# Reading a nanobody interface on a MafI family immunity protein

A glutamate on a helix, its charge set beside isoleucine and leucine side chains, marked the site we will look at. It belonged to our target, an acidic MafI family immunity protein from Actinomycetes, and the binder was a nanobody. Every structure and every shift in binding here came from calculation, not experiment.

The target sequence: MTDADPLVRPLAEIVVELAWMLESSIDEDGEPRGAIKTLDWVAGVFDCLTADQRLRLIEVIAGIAAEAELGPRREFLEAFASDFGLAEEDDE

The starting nanobody: EVQLVESGGGLVQPGGSLRLSCAASGFEFEYSILSWVRQAPGKGLEWIGRINFWGRTRYNPSLKSLVTISRDNSKNTLYLQMNSLRAEDTATYYCARGSSSDVPALSIWGQGTTVTVSS

Predicted starting complex, target first:
């Protein structure tokens, strides 16, 4: 049984916020390569998760998204699981 | 100079299909997130969807079954495939840089290509 339920939500919040800042810089910056390579690395870490871990993380991120104000950041959070390979696009 | 140029618009019959193109220049296309937006005559801007740098797409739920966005990084070109077109799909179609369905948050816009669906 994986502990860290109290830590999982805050760590997920940090991860998605950092990812949001990086993705936002792509639209405003002329040098997006570093940001994209970092985001690609994040998606690669998710490939190492078990199915149960993916489902748990998807649920946590959905909760974070539901609390966000309407706007571009909330849209990013709602698409996060699909875009980063945690979930199948058809399941969104 | 950063440019997006749409093409492929025209007159189509209801039930028809059309593929629009958006040619990009002046920026690193393969590292971009791109959206399609449309504006029907007398209406506001409506976000259609976007495709990210991994090629993953997200669509306006009301249009999801009718459209497919794709990209060809070797040609610096974004595509919008539209099927089963209806009169209400008559609009000017734009490509833009950015991922947001909040259309004012999008940057760098094309001039648009007009699609008319009429019997």
């Amino acid at each position: 049984m994986t502990d860290a339920d109290p830590l999982v939500r805050p760590l997920a919040e940090i991860v998605v916020e950092l990812a949001w800042m990086l993705e936002s810089s792509i639209d405003e910056d002329g040098e997006p390569r570093g940001a994209i390579k970092t985001l690609d690395w994040v998606a690669g870490v998710f490939d190492c998760l078990t199915a149960d871990q993916r489902l748990r993380l998807i649920e946590v991120i959905a909760g974070i998204a539901a609390e966000a104000e309407l706007g571009p950041r909330r849209e990013f959070l709602e698409a996060f699981a699909s875009d980063f390979g945690l979930a199948e696009e058809d399941d969104e | 100079e950063v440019q997006l140029v749409e093409s492929g618009g025209g007159l189509v019959q209801p039930g028809g299909s059309l593929r629009l193109s958006c040619a990009a220049s002046g920026f690193e296309f393969e590292y971009s997130i791109l959206s399609w937006v449309r504006q029907a005559p007398g209406k506001g801007l409506e976000w259609i969807g976007r495709i990210n740098f991994w090629g993953r797409t997200r669509y306006n739920p009301s249009l999801k079954s009718l459209v497919t966005i794709s990209r060809d990084n070797s040609k610096n070109t974004l595509y919008l495939q539209m099927n089963s077109l209806r009169a209400e799909d008559t609009a000017t179609y734009y490509c833009a840089r950015g991922s947001s369905s909040d259309v004012p948050a999008l940057s760098i816009w094309g001039q648009g290509t007009t699609v008319t669906v009429s019997s």

Each variant was made from the best design so far, which we will call the baseline, and compared with it.

## 1. F53Y

We begin in the nanobody's CDR2, where F53 became tyrosine. The starting design had no reliable pose, so the phenylalanine's contacts were unknown. The change was predicted to improve binding, and it became the baseline. Y53 hydrogen-bonded to the target's E23 and lay against E23, I26 and I36. The ring probably suited the isoleucines, while the added hydroxyl anchored it to the carboxylate.

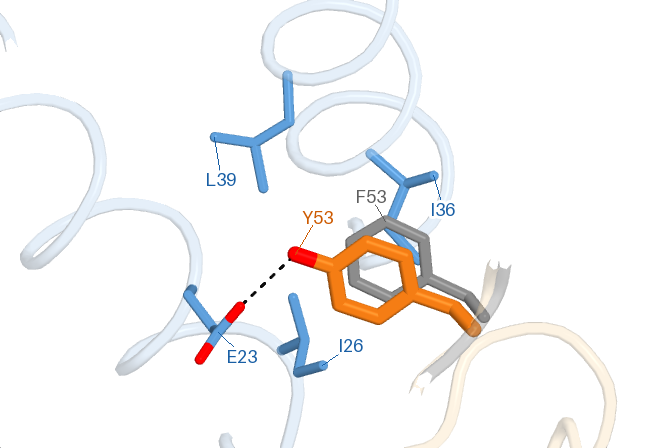
F53Y near target E23, I26, I36 and L39, with the old side chain in gray, the new one in orange and target residues in blue. Here and below, any dashes link polar atoms that lie close in one sampled model; some don't hold up in repeat predictions, and the text doesn't count them.

## 2. N52R

Next door, N52, which only grazed target D83, became arginine. This was predicted to impair binding severely, and asparagine stayed. The variant could not be placed reliably. A positive charge near an aspartate sounds attractive, but there may have been no room for so long a side chain.

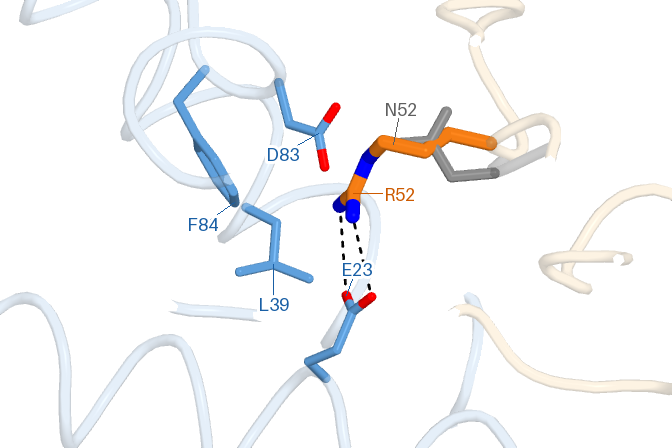
N52R with target E23, L39, D83 and F84.

## 3. E28Y

In CDR1, tyrosine replaced E28, which had formed a salt bridge with target R33. The calculation favored the change, and it was carried forward. Y28 rested on target P32 and R33 and hydrogen-bonded to R33. The gain could have come from those contacts or from removing a negative charge near an acidic target loop.

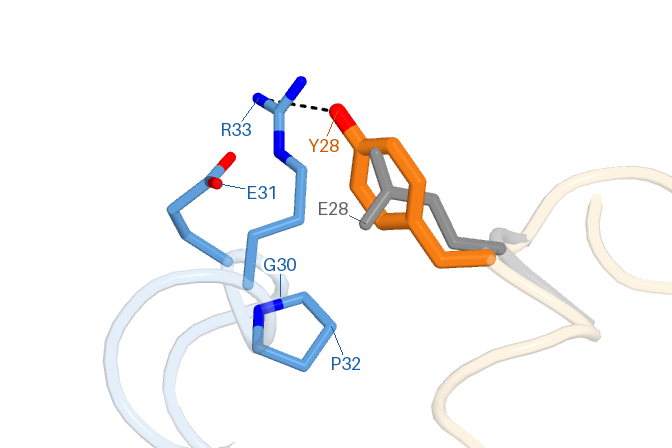
E28Y beside target G30, E31, P32 and R33.

## 4. P104E

In CDR3, P104, which had no lasting contact with the target, became glutamate. This was predicted to boost binding and joined the baseline. E104 found no lasting partner either, although K64 in the nanobody framework gained a salt bridge with target D91. The local contacts did not explain the result.

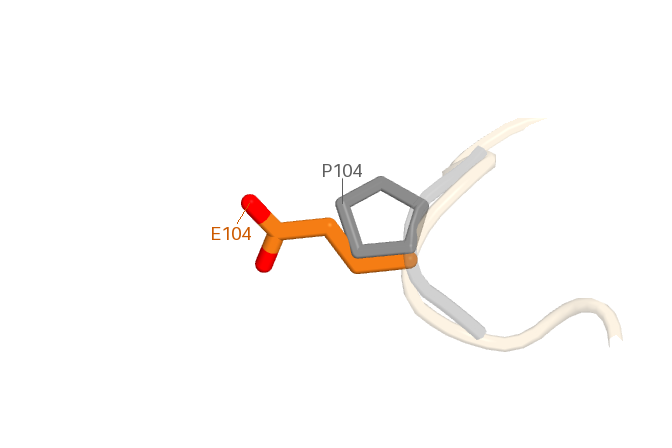
P104E, with no target residue close enough to be drawn.

## 5. Y28V

Back in CDR1, Y28, by now resting only on target P32, became valine. The change was predicted to be tolerated, with no clear gain, so tyrosine stayed. V28 made no persistent contact, while nanobody R58 gained a salt bridge with target E78. Perhaps losing the glutamate at position 28 had mattered more than gaining a ring.

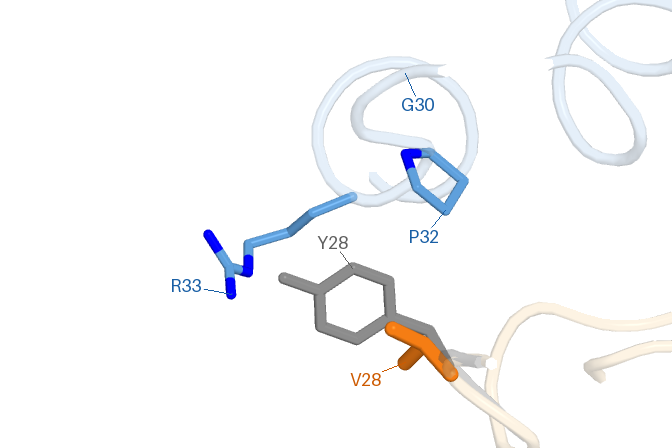
Y28V near target G30, P32 and R33.

## 6. I33S

Serine replaced CDR1's I33, which had nestled against target E23 and I26. This was expected to hurt badly and was dropped. S33 merely brushed E23, and a new salt bridge from nanobody R56 to target E89 did not compensate. The small polar side chain probably left a gap where isoleucine had covered nonpolar surface.

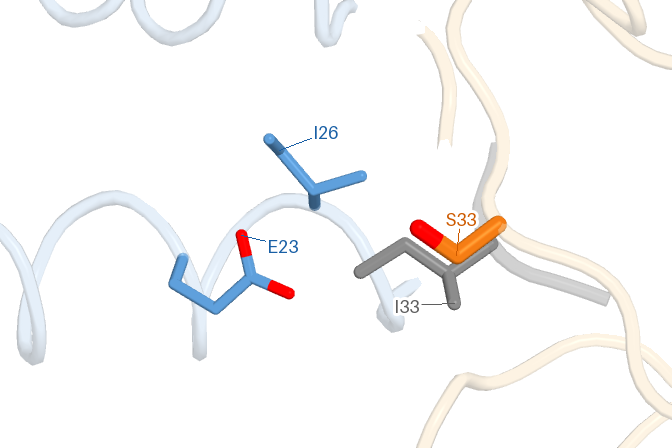
I33S facing target E23 and I26.

## 7. Y53N

Recall that Y53 hydrogen-bonded to target E23 and leaned on I26 and I36. Changing it to asparagine was strongly disfavored by the calculation, and the baseline stood. No dependable pose emerged. Asparagine can donate a hydrogen bond, but it likely lacked both the reach and the broad face of tyrosine.

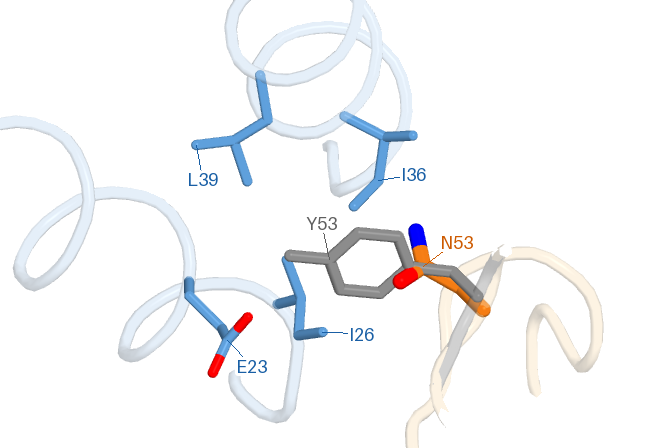
Y53N laid onto the baseline's pose, with target E23, I26, I36 and L39.

## 8. R58Y

In CDR2, R58, which lay against target A79, became tyrosine. The change was predicted to diminish binding greatly and was set aside. With the pose uncertain, we can only infer that a flexible, positive side chain suited the nearby target acids E75 and E78 better than a neutral ring.

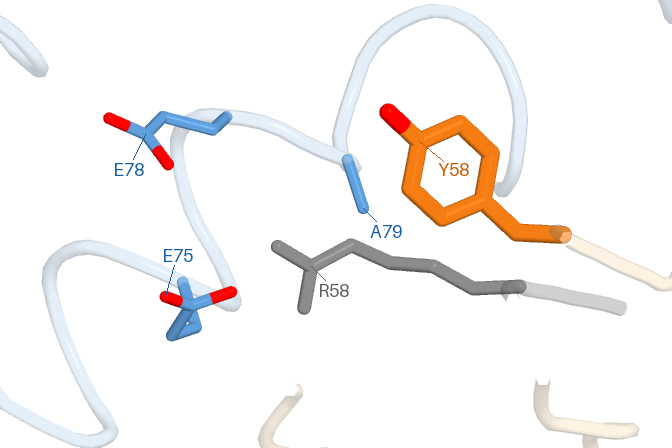
R58Y alongside target E75, E78 and A79.

## 9. G98Y

Tyrosine also went in at CDR3's G98, which had made only glancing contact with target D27. This was predicted to be very damaging, so glycine remained. The variant had no convincing placement. The ring may have crowded the interface, or the loop may have needed glycine's backbone freedom.

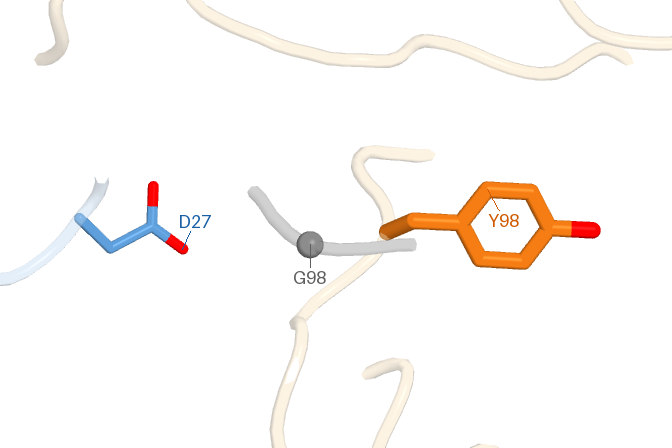
G98Y next to target D27.

## 10. Y53F

This variant kept the ring of Y53, which sat on target I26 and I36, but removed the hydroxyl bonded to E23. It was predicted to impair binding sharply and was not kept. F53 contacted target I26, I36 and L39 but no longer E23. Nanobody W54 also lost its packing against target D40, while K64 came to touch target E92. Since only the hydroxyl differed, its hydrogen bond was the likeliest source of tyrosine's advantage.

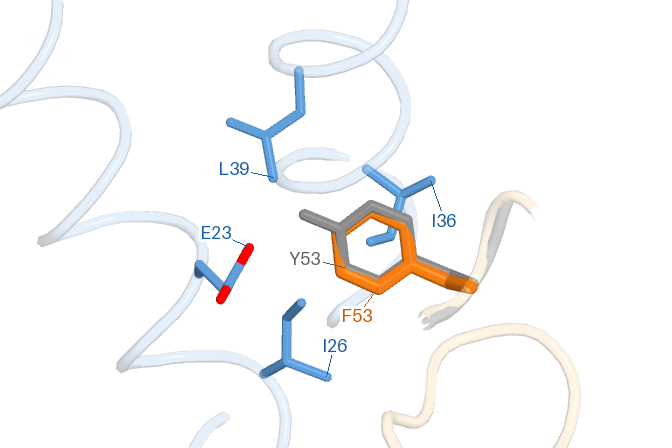
Y53F among target E23, I26, I36 and L39.

## 11. R56L

CDR2's R56 hydrogen-bonded to the backbone of target S82 and lay along D83. Replacing it with leucine was expected to hurt a great deal, and arginine stayed. No trustworthy pose was found. Leucine's side chain offers neither a hydrogen-bond donor nor a positive charge, and this acidic patch plausibly rewarded both.

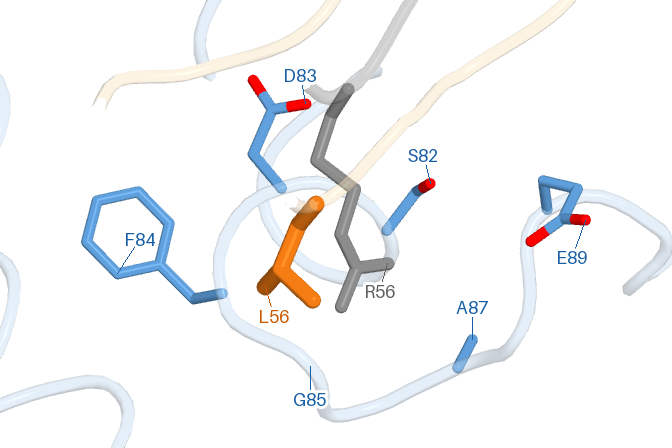
R56L with target S82, D83, F84, G85, A87 and E89.

## 12. Y53H

Histidine then took the place of Y53, the partner of target E23, I26 and I36. The calculation strongly disfavored it, leaving the baseline unchanged. H53 retained only I36, and nanobody I33 lost contact with target I26. A smaller polar ring apparently could not span the distance between the glutamate and the isoleucines.

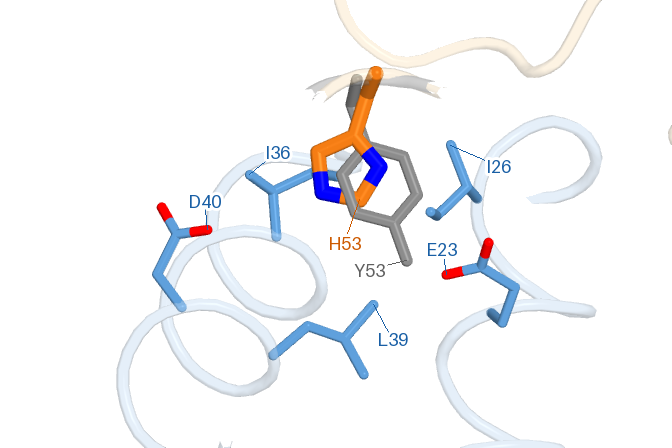
Y53H near target E23, I26, I36, L39 and D40.

## 13. R50K

In CDR2, R50, which formed a salt bridge with target D83, became lysine. The change was predicted to diminish binding steeply and was discarded. K50 held no steady contact, and the bridge from nanobody K64 to target D91 disappeared too. Charge alone seemed insufficient, perhaps because D83 called for arginine's longer reach and flat, forked tip.

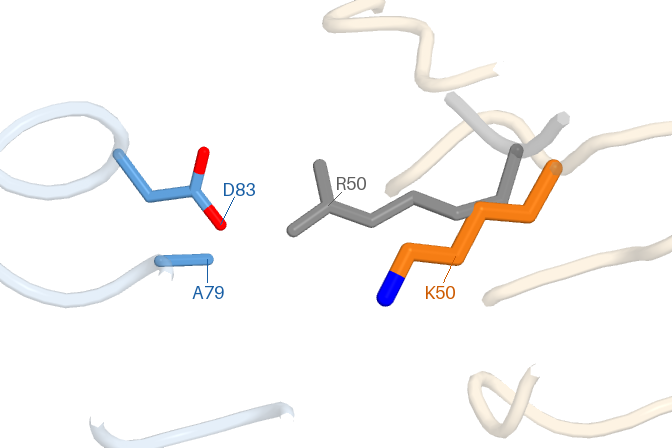
R50K beside target A79 and D83.

## 14. A105L

Leucine replaced CDR3's A105, which just reached target P72. This was expected neither to help nor to hurt, and alanine stayed. L105 settled against P72, but nanobody S100 lost its own contact with that proline, while K64 gained a salt bridge with target D90. One contact with P72 may simply have replaced another.

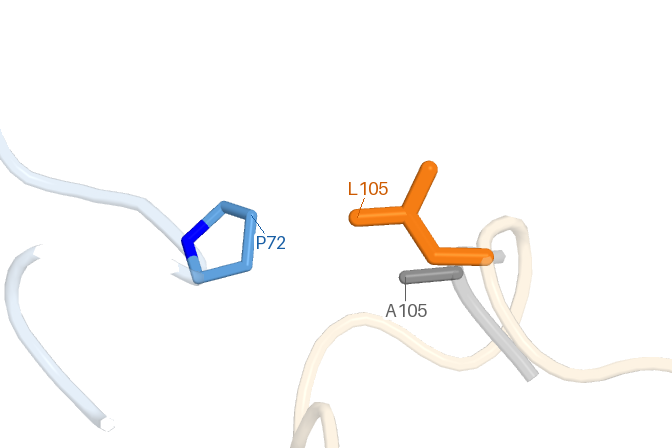
A105L next to target P72.

## 15. N52Y

We return to N52, lightly touching target D83, this time changed to tyrosine. The variant was predicted to be highly damaging and was rejected. As with arginine, the pose became uncertain. Two large side chains of different chemistry had fared alike, suggesting tight space or a role for asparagine in shaping CDR2.

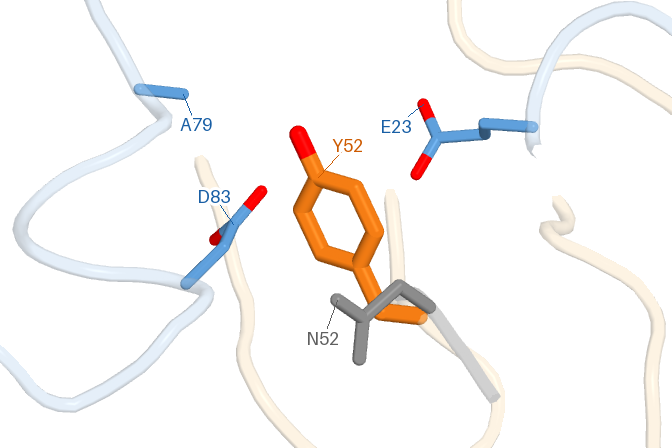
N52Y laid onto the baseline's pose, with target E23, A79 and D83.

## 16. Y28F

Y28, resting on target P32, became phenylalanine. Losing this hydroxyl was predicted to be tolerated but brought no clear advantage, so the baseline kept tyrosine. F28 lay against target P32 and R33. With tyrosine, phenylalanine and valine about level, position 28 seemed to need neither hydroxyl nor ring.

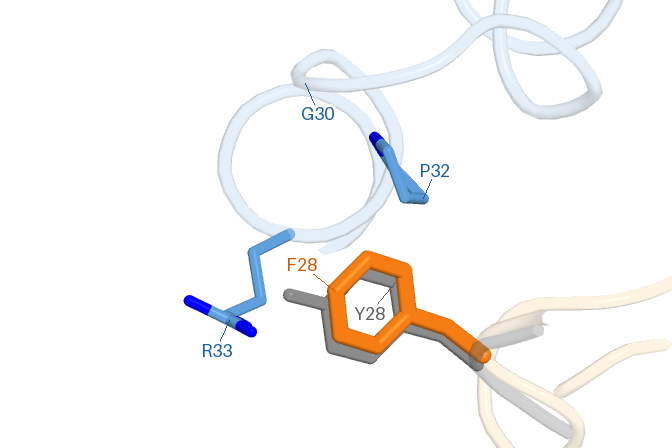
Y28F with target G30, P32 and R33.

## What the predictions favored

The best design carried F53Y, E28Y and P104E. It was predicted to bind far better than the start, with a confidently modelled interface.

Its sequence: EVQLVESGGGLVQPGGSLRLSCAASGFYFEYSILSWVRQAPGKGLEWIGRINYWGRTRYNPSLKSLVTISRDNSKNTLYLQMNSLRAEDTATYYCARGSSSDVEALSIWGQGTTVTVSS

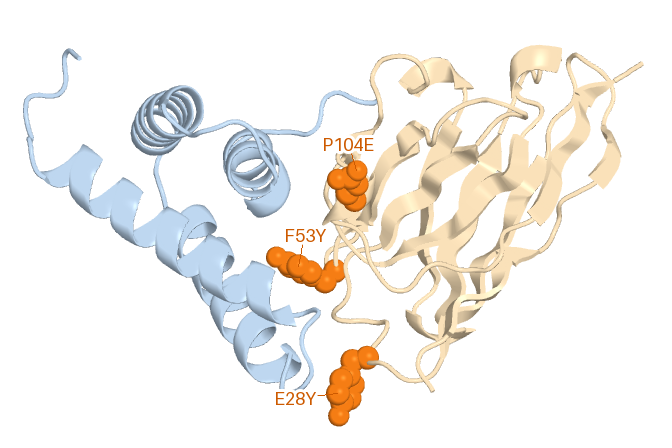
The whole final complex, with the target in pale blue, the nanobody in pale orange and the side chains that differ from the start as orange spheres.

So what did this target want from a binder? Part of the modelled interface was never varied, so its importance remained untested. Nanobody W54 lay across target L39, D40, A43, D83 and F84, and Y31 covered target P32, R33 and I36. In CDR3, R97 paired with target D27, while S100 and S101 hydrogen-bonded to target E75.

Among the positions tested, 28 accepted several uncharged residues, 105 took alanine or leucine, and 104 preferred glutamate to proline for no evident reason. The core was stricter. The predictions favored tyrosine at 53, joining a hydrogen bond to target E23 with packing against I26 and I36, and a hydrophobic isoleucine at 33 beside it. They favored arginines at 50, 56 and 58, facing the acidic surface around target D83 and E78. They argued against bulky residues at 52 and 98, and against assuming that a similar side chain will do, whether lysine at 50 or phenylalanine at 53.